The target is a bacterial protein containing a MerR-type helix-turn-helix domain, a fold commonly used to bind DNA. Its site combines helices, short strands and loops, and offers hydrophobic side chains alongside charged ones. The binder was an antibody Fv, numbered sequentially along each chain. All structures and binding effects described here came from prediction rather than measurement.

Target sequence: MKDNPINTEKPMFPISVIADILNVHPRTLRIYDEEKILSPKRTPKNRRLYSLNDIEKGKFIQFLTKNNGVNLAGIKIIIKLLKKLKVSPENYINIVATK

Starting Fv, the first incumbent: VH: QVQLPESGPRLVKPSETLSLTCSVSGEYSYRYIYYWTWIRQHPGKGLEWIGNIVGEVNTKYSPSLKTRLTISIDTSKNQFYLRLNSATAADTAVYYCARQGVGYDPEIEEYVSKAVWGQGTTVTVSS VL: DIVMTQSPLSLPVTPGEPASISCRSSQSLDSDYIPNALDWYLQKPGQSPQLLIYLASNRASGVPDRFSGSGSGTYFTLKISRVEAEDVGVYYCMQTLQYPRTFGQGTKVEIK

A model of the two together, with the target as the first chain:
């Protein structure tokens, strides 16, 4: 069976799935949305719908907060810079991590 | 078709470790995030969710089994595992593995859930 | 833990007649995160469970349209519009709102 190419920006997953993958409460993801750190698309019923790229951004945010103690303001700046450098979300940790 | 045969010893002695493998074959779809799940059913009783893993490391366990239970996955082998330490007769049951997928279908504007279960394997814990 | 309570626990049916099973949860299964996080399963004799209904009202692929689910909050119903002999088995509701996932006790449907 032939699959279409993967679109990692396509919104496909409910907040509960992302919360499970990241091992956070869904409320944490709502805070990330409100702070514009991780803002998923919305369904017509105004429910949050996340993409594969959003999952990778979420993993990066957890890396910055849990491993490096970066506050939310710092996370916003770091993500802005990575976007300007046109880095794909799955590579964020590799670029930010030091030896 | 997706198939999930369970394998492992059917007879386990008390205090030993109950170990099961679920081998998954068939199609995966990137449109779903999969939960790799173990459920059991004691003789003549209903279904009991015992745990799942999502991603490769994020596990959730039934509180009653948490201290004895390990669920893990090896994606290179398409297998996931159940290990239940310090088995007792109360662990005698049919053990099922399941792959539960969650995604979104924009044509019907709804979340989609699907599930495929293995055939189940009976494990007896007895002297 | 969310306690799921099914009624009735035993349901003898006549083929061709409707059947209804209810499931009550100890707390609401409707949240900002996922609506009506309740699934229905059928375990036919000698078989593993199969998904019938997800999110209270959506039929799983391949499930006949005589099966329907409804309800919200704490009270949910599975209906079979015209029972067939192949519909015998034990029906379970399961909540998917929080961990641990929990099942109802089961409703055994059998031909009388």
């Amino acid at each position: 069976m032939k699959d279409n190419p993967i679109n990692t920006e396509k919104p496909m997953f409910p907040i509960s799935v992302i919360a499970d993958i990241l091992n956070v409460h869904p409320r944490t993801l709502r805070i990330y949305d409100e702070e514009k750190i991780l803002s998923p698309k919305r369904t017509p019923k105004n429910r949050r719908l996340y993409s594969l790229n959003d999952i990778e951004k979420g993993k990066f945010i957890q890396f910055l907060t849990k491993n490096n103690g970066v506050n939310l303001a710092g996370i916003k700046i770091i993500i802005k810079l990575l976007k300007k450098l046109k880095v794909s979300p799955e590579n964020y940790i590799n670029i930010v991590a030091t030896k | 078709q997706v198939q999930l045969p369970e394998s492992g010893p059917r007879l386990v002695k008390p205090s030993e470790t109950l170990s099961l493998t679920c081998s998954v074959s068939g199609e995966y779809s990137y449109r779903y995030i999969y939960y790799w799940t173990w459920i059991r059913q004691h003789p003549g009783k209903g279904l009991e969710w015992i745990g799942n893993i999502v991603g490769e490391v994020n596990t959730k366990y039934s509180p009653s089994l948490k201290t004895r239970l390990t669920i893990s996955i090896d994606t290179s082998k398409n297998q996931f595992y159940l290990r239940l330490n310090s088995a007792t007769a109360a662990d005698t049951a049919v053990y099922y593995c399941a792959r539960q997928g969650v995604g979104y279908d924009p044509e019907i504007e709804e979340y989609v859930s699907k599930a495929v279960w293995g055939q189940g394997t009976t494990v007896t814990v007895s002297s | 833990d969310i306690v799921m309570t099914q009624s009735p626990l035993s349901l003898p049916v006549t083929p061709g007649e409707p059947a209804s099973i209810s499931c009550r949860s100890s707390q609401s299964l409707d949240s900002d995160y996922i609506p009506n996080a309740l699934d229905w399963y059928l375990q036919k004799p000698g078989q593993s469970p199969q998904l019938l209904i997800y999110l209270a009202s959506n039929r799983a692929s391949g499930v006949p349209d005589r099966f329907s689910g409804s309800g919200s909050g704490t009270y949910f119903t599975l209906k079979i519009s015209r029972v067939e002999a192949e519909d015998v088995g034990v029906y379970y509701c399961m909540q998917t709102l929080q961990y641990p996932r929990t099942f109802g006790q089961g409703t055994k449907v059998e031909i009388k």

The first variant combined heavy-chain Tyr32Leu/light-chain Pro35Ala. The tyrosine, in CDR-H1, grazed the target's Phe13, and the proline, in CDR-L1, rested on its Arg47. The pair was modeled as impairing binding and was dropped. Leucine still grazed Phe13, alanine made no steady contact, and heavy-chain Asn58 lost its hydrogen bond to the target's Ile21 backbone. Neither substitution could be blamed individually.

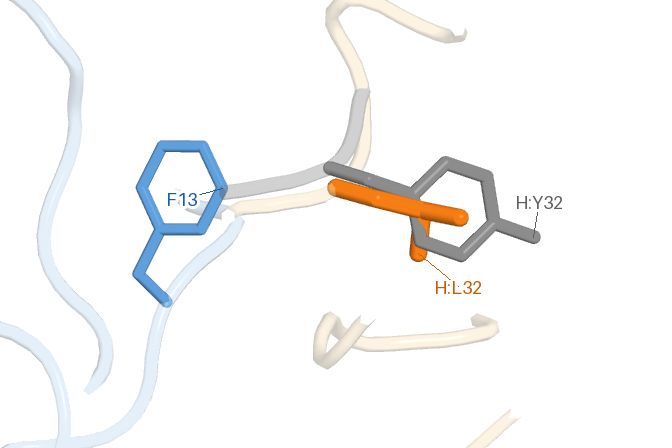
Heavy-chain Tyr32Leu near the target's Phe13, with the old side chain gray, the new one orange and target residues blue. Throughout, dashed lines are the polar contacts of just the one model drawn; the text follows the consensus of the predictions, so the two can differ.

Heavy-chain Tyr111Phe altered a CDR-H3 ring that lay against the target's Pro14 and Arg47. Predicted binding improved, and this variant became the incumbent. Phenylalanine kept Pro14 and exchanged Arg47 for Leu49. The tyrosine had made no hydrogen bond to the target, so shedding its hydroxyl probably suited this nonpolar patch.

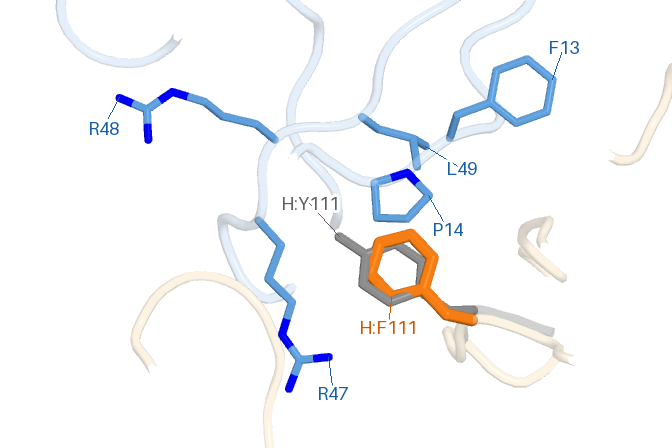
Heavy-chain Tyr111Phe with the target's Phe13, Pro14, Arg47, Arg48 and Leu49.

Heavy-chain Val54Tyr/light-chain Pro35Gln replaced a CDR-H2 valine nestled against the target's Asp20 and Ile21, along with the proline on Arg47. The computed call was strongly unfavorable, and the incumbent stayed. Tyrosine kept both contacts and hydrogen-bonded to the Asp20 backbone, but glutamine found no steady partner and light-chain Arg101 lost its salt bridge to Asp20. The bulky ring may have disturbed that region, though its effect was not isolated.

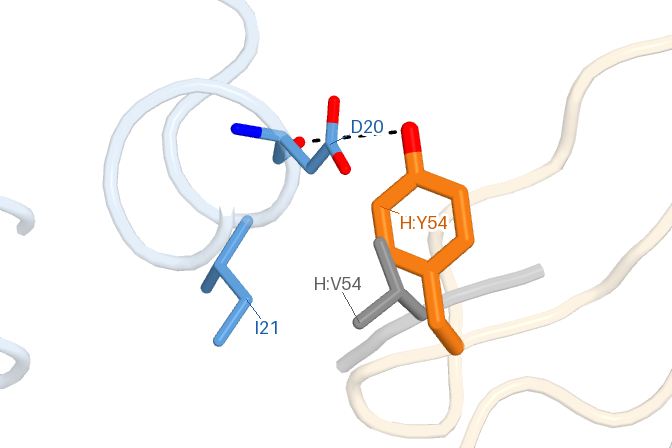
Heavy-chain Val54Tyr beside the target's Asp20 and Ile21.

In heavy-chain Arg31Lys/light-chain Asp32Lys, the original arginine leaned on the target's Met12 and the aspartate formed a salt bridge with its Arg30. The variant was predicted to be an equivalent binder and was not kept. Heavy-chain Lys31 retained Met12, while light-chain Lys32 lay against Arg30 despite their like charges. That salt bridge apparently mattered little, perhaps because water screened it.

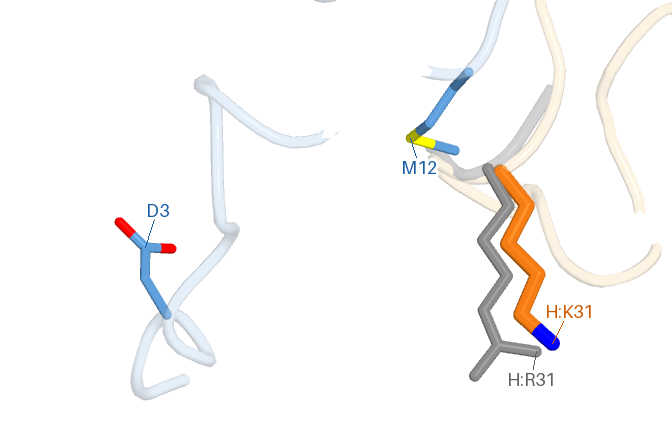
Heavy-chain Arg31Lys near the target's Asp3 and Met12.

Heavy-chain Tyr32His changed the ring that brushed the target's Phe13. In the model it left binding unaffected, and the incumbent stood. Histidine only skimmed Met12, and neighboring contacts shifted, consistent with a peripheral position.

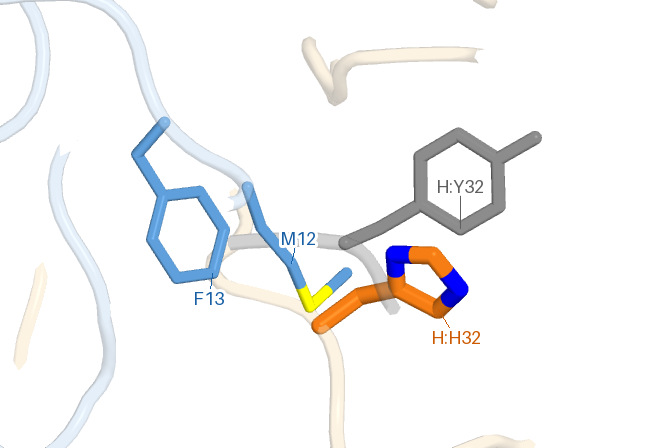
Heavy-chain Tyr32His near the target's Met12 and Phe13.

Heavy-chain Val102Gly removed a CDR-H3 side chain seated on the target's Pro14 and Val17. Predicted binding weakened, so valine stayed. Glycine lost both contacts and only grazed Phe13. It probably left a hydrophobic gap and may also have loosened the loop.

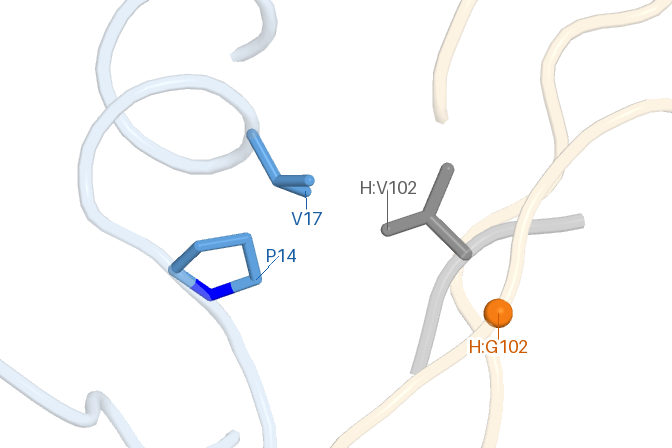
Heavy-chain Val102Gly with the target's Pro14 and Val17.

Heavy-chain Tyr30Phe, in CDR-H1, modified a ring resting on the target's Ile6. The computed call was neutral, and tyrosine was retained. Phenylalanine left Ile6 and lightly touched Met12 and Phe13, suggesting that the contact near the target's N-terminus was dispensable.

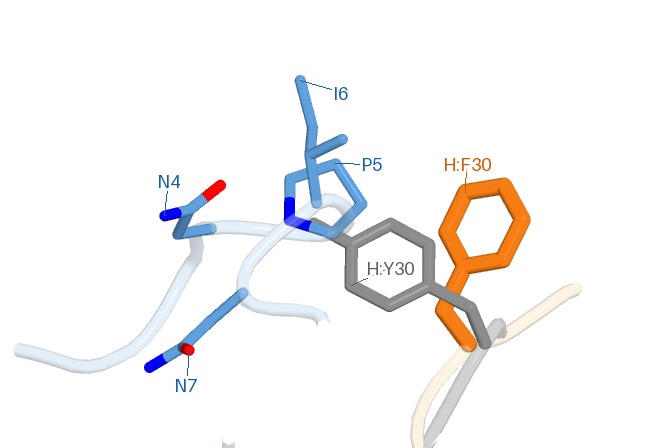
Heavy-chain Tyr30Phe with the target's Asn4, Pro5, Ile6 and Asn7.

Heavy-chain Tyr35Ser/light-chain Pro35Phe replaced a CDR-H1 tyrosine that both hydrogen-bonded to and lay against the target's Asp20, together with the proline on Arg47. The variant was predicted to be a far inferior binder and was discarded. Neither new residue held a steady contact. Serine was probably too short to reach Asp20, although the phenylalanine could have contributed.

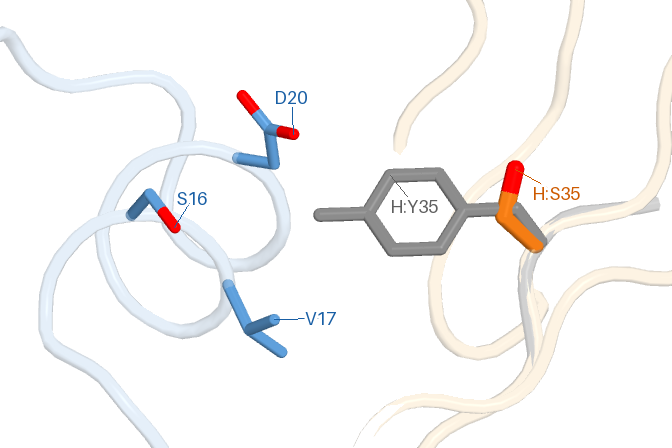
Heavy-chain Tyr35Ser with the target's Ser16, Val17 and Asp20.

Heavy-chain Arg31Pro/Tyr35Asn changed the residues touching the target's Met12 and Asp20, respectively. The pair was modeled as greatly impairing binding and was dropped. Both contacts vanished, as did those of heavy-chain Tyr30 with Ile6 and heavy-chain Val102 with Val17. Proline may have distorted CDR-H1, but two large setbacks sharing the loss of Tyr35 suggested that the tyrosine was an anchor.

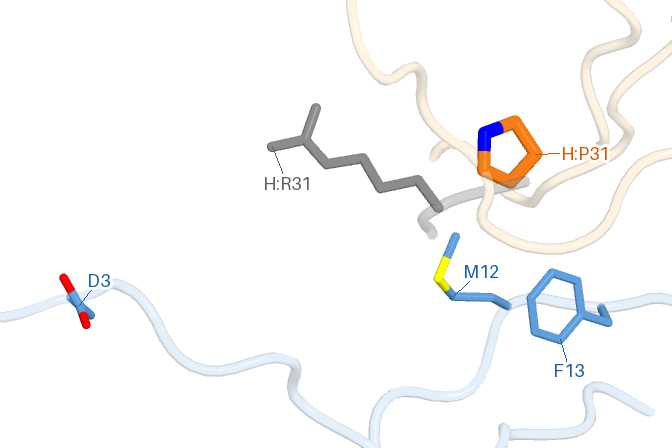
Heavy-chain Arg31Pro near the target's Asp3, Met12 and Phe13.

Heavy-chain Asn58Thr/light-chain Tyr33Asp came next. The CDR-H2 asparagine hydrogen-bonded to the target's Ile21 backbone, and the CDR-L1 tyrosine lay across its Ile15, His25, Pro26 and Arg30. Predicted binding improved, making this variant the incumbent.

Threonine preserved the hydrogen bond and added packing on Ile21. Aspartate kept Ile15, formed salt bridges with Arg30 and Arg48, and hydrogen-bonded to the Arg48 backbone. Light-chain Ile34 gained contact with Ile15 and heavy-chain Phe111 with Arg47, while light-chain Asp32 gave up Arg30. A carboxylate between arginines and a methyl group against isoleucine were both plausible gains, but their shares could not be separated.

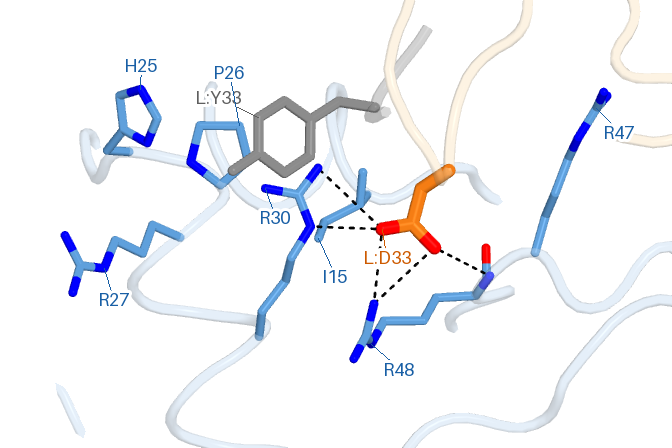
Light-chain Tyr33Asp among the target's Ile15, His25, Pro26, Arg27, Arg30, Arg47 and Arg48.

Light-chain Asp32Glu lengthened a residue that now only brushed the target's Arg47. The computed call was neutral, and aspartate stayed. Glutamate formed salt bridges with Arg30 and Arg48, but light-chain Ile34 lost its packing on Ile15 and Ser16. The changes may have canceled, or Asp33 may already have satisfied those arginines.

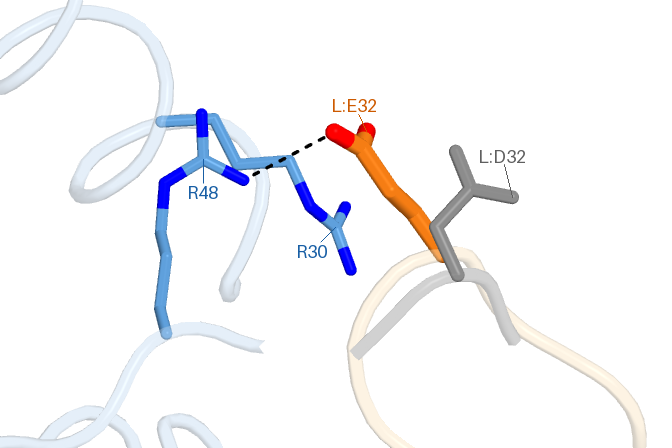
Light-chain Asp32Glu with the target's Arg30 and Arg48.

Heavy-chain Arg31Asn/Pro106Glu replaced an arginine now only skimming the target's Met12 and Phe13, and a CDR-H3 proline with no steady contact. An equivalent binder was predicted, so the incumbent remained. Asparagine settled on Met12 and glutamate just reached Lys10, apparently adding little at the interface's edge.

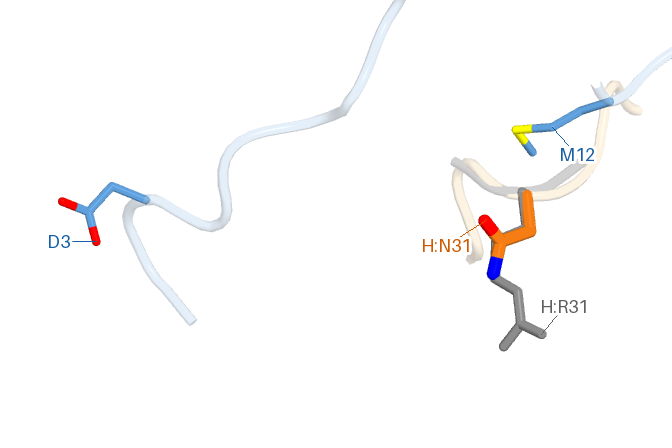
Heavy-chain Arg31Asn near the target's Asp3 and Met12.

Light-chain Pro35Leu changed the proline on the target's Arg47 by itself. Modeled binding appeared unaffected, and proline was kept. Leucine made no steady contact, and light-chain Asp33 lost its salt bridge to Arg30; the contacts did not explain why this cost so little. The result suggested that losing the proline's contact was not the main problem in the earlier pairs, although their replacements and backgrounds differed.

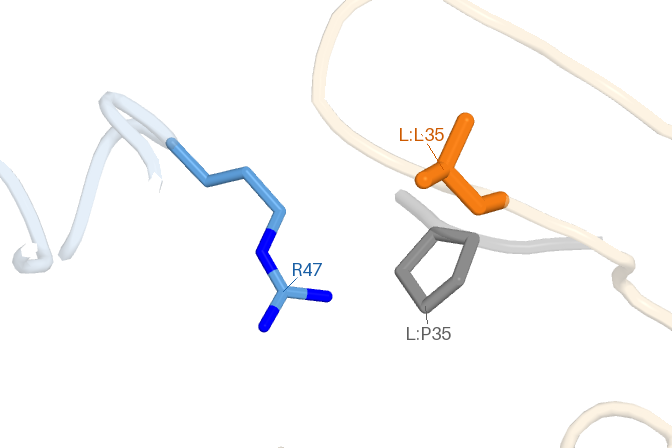
Light-chain Pro35Leu beside the target's Arg47.

Heavy-chain Val54Leu enlarged the side chain lying on the target's Asp20 and Ile21. Predicted binding weakened, and valine stayed. Leucine kept both contacts, but heavy-chain Thr58 no longer packed on Ile21. Together with the tyrosine variant, this suggested a tight space suited to a compact, beta-branched residue.

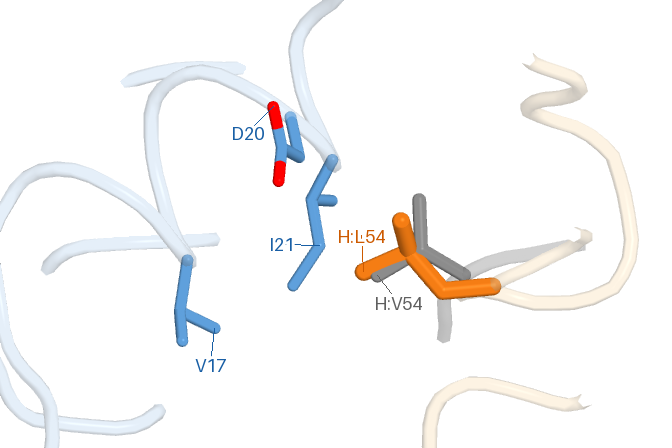
Heavy-chain Val54Leu with the target's Val17, Asp20 and Ile21.

Heavy-chain Pro106Glu, on its own, replaced the proline that lacked a steady partner. The computed call was neutral, and the incumbent held. Glutamate formed a salt bridge with the target's Lys10, but a peripheral ion pair probably gained little over contact with water.

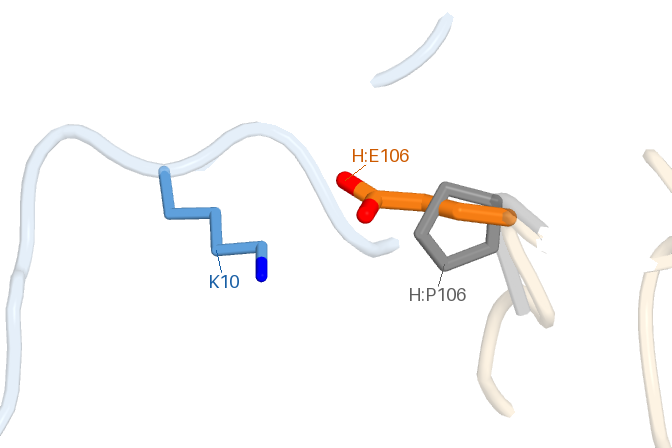
Heavy-chain Pro106Glu with the target's Lys10.

The best design carried heavy-chain Asn58Thr/Tyr111Phe and light-chain Tyr33Asp. It was predicted to bind better than the starting Fv, with a confidently modeled interface.

Final Fv: VH: QVQLPESGPRLVKPSETLSLTCSVSGEYSYRYIYYWTWIRQHPGKGLEWIGNIVGEVTTKYSPSLKTRLTISIDTSKNQFYLRLNSATAADTAVYYCARQGVGYDPEIEEFVSKAVWGQGTTVTVSS VL: DIVMTQSPLSLPVTPGEPASISCRSSQSLDSDDIPNALDWYLQKPGQSPQLLIYLASNRASGVPDRFSGSGSGTYFTLKISRVEAEDVGVYYCMQTLQYPRTFGQGTKVEIK

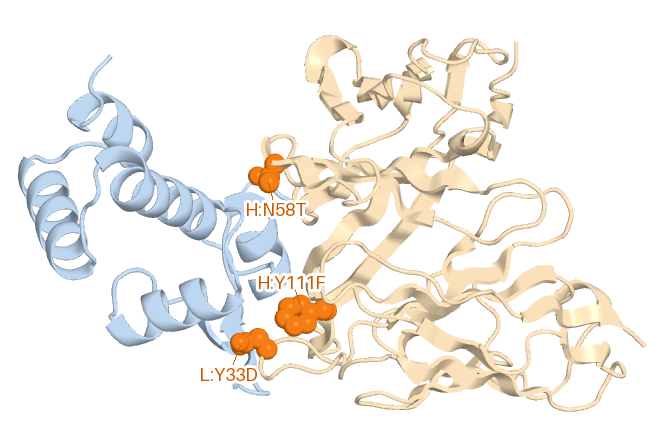
The final complex, with the target pale blue, the binder pale orange and side chains that differ from the start as orange spheres.

The predictions favored nonpolar cover for the target's Pro14, Val17 and Leu49, supplied by heavy-chain Val102 and Phe111. Around its Asp20 and Ile21, they favored a long hydrogen-bonding aromatic at heavy-chain 35 and a compact valine at heavy-chain 54. Threonine at heavy-chain 58 and aspartate at light-chain 33, the latter facing the target's Arg30 and Arg48, were favored as a pair. Heavy-chain Ile33 and Tyr104 and light-chain Tyr99 and Arg101 also supported the modeled interface, but were never varied.

The changes to avoid, by these predictions, were enlarging heavy-chain Val54, stripping heavy-chain Val102 and, on the evidence of paired substitutions, shortening heavy-chain Tyr35. Heavy-chain 30, 31, 32 and 106 and light-chain 32 and 35 tolerated some replacements, but extra salt bridges at the rim brought no predicted gain.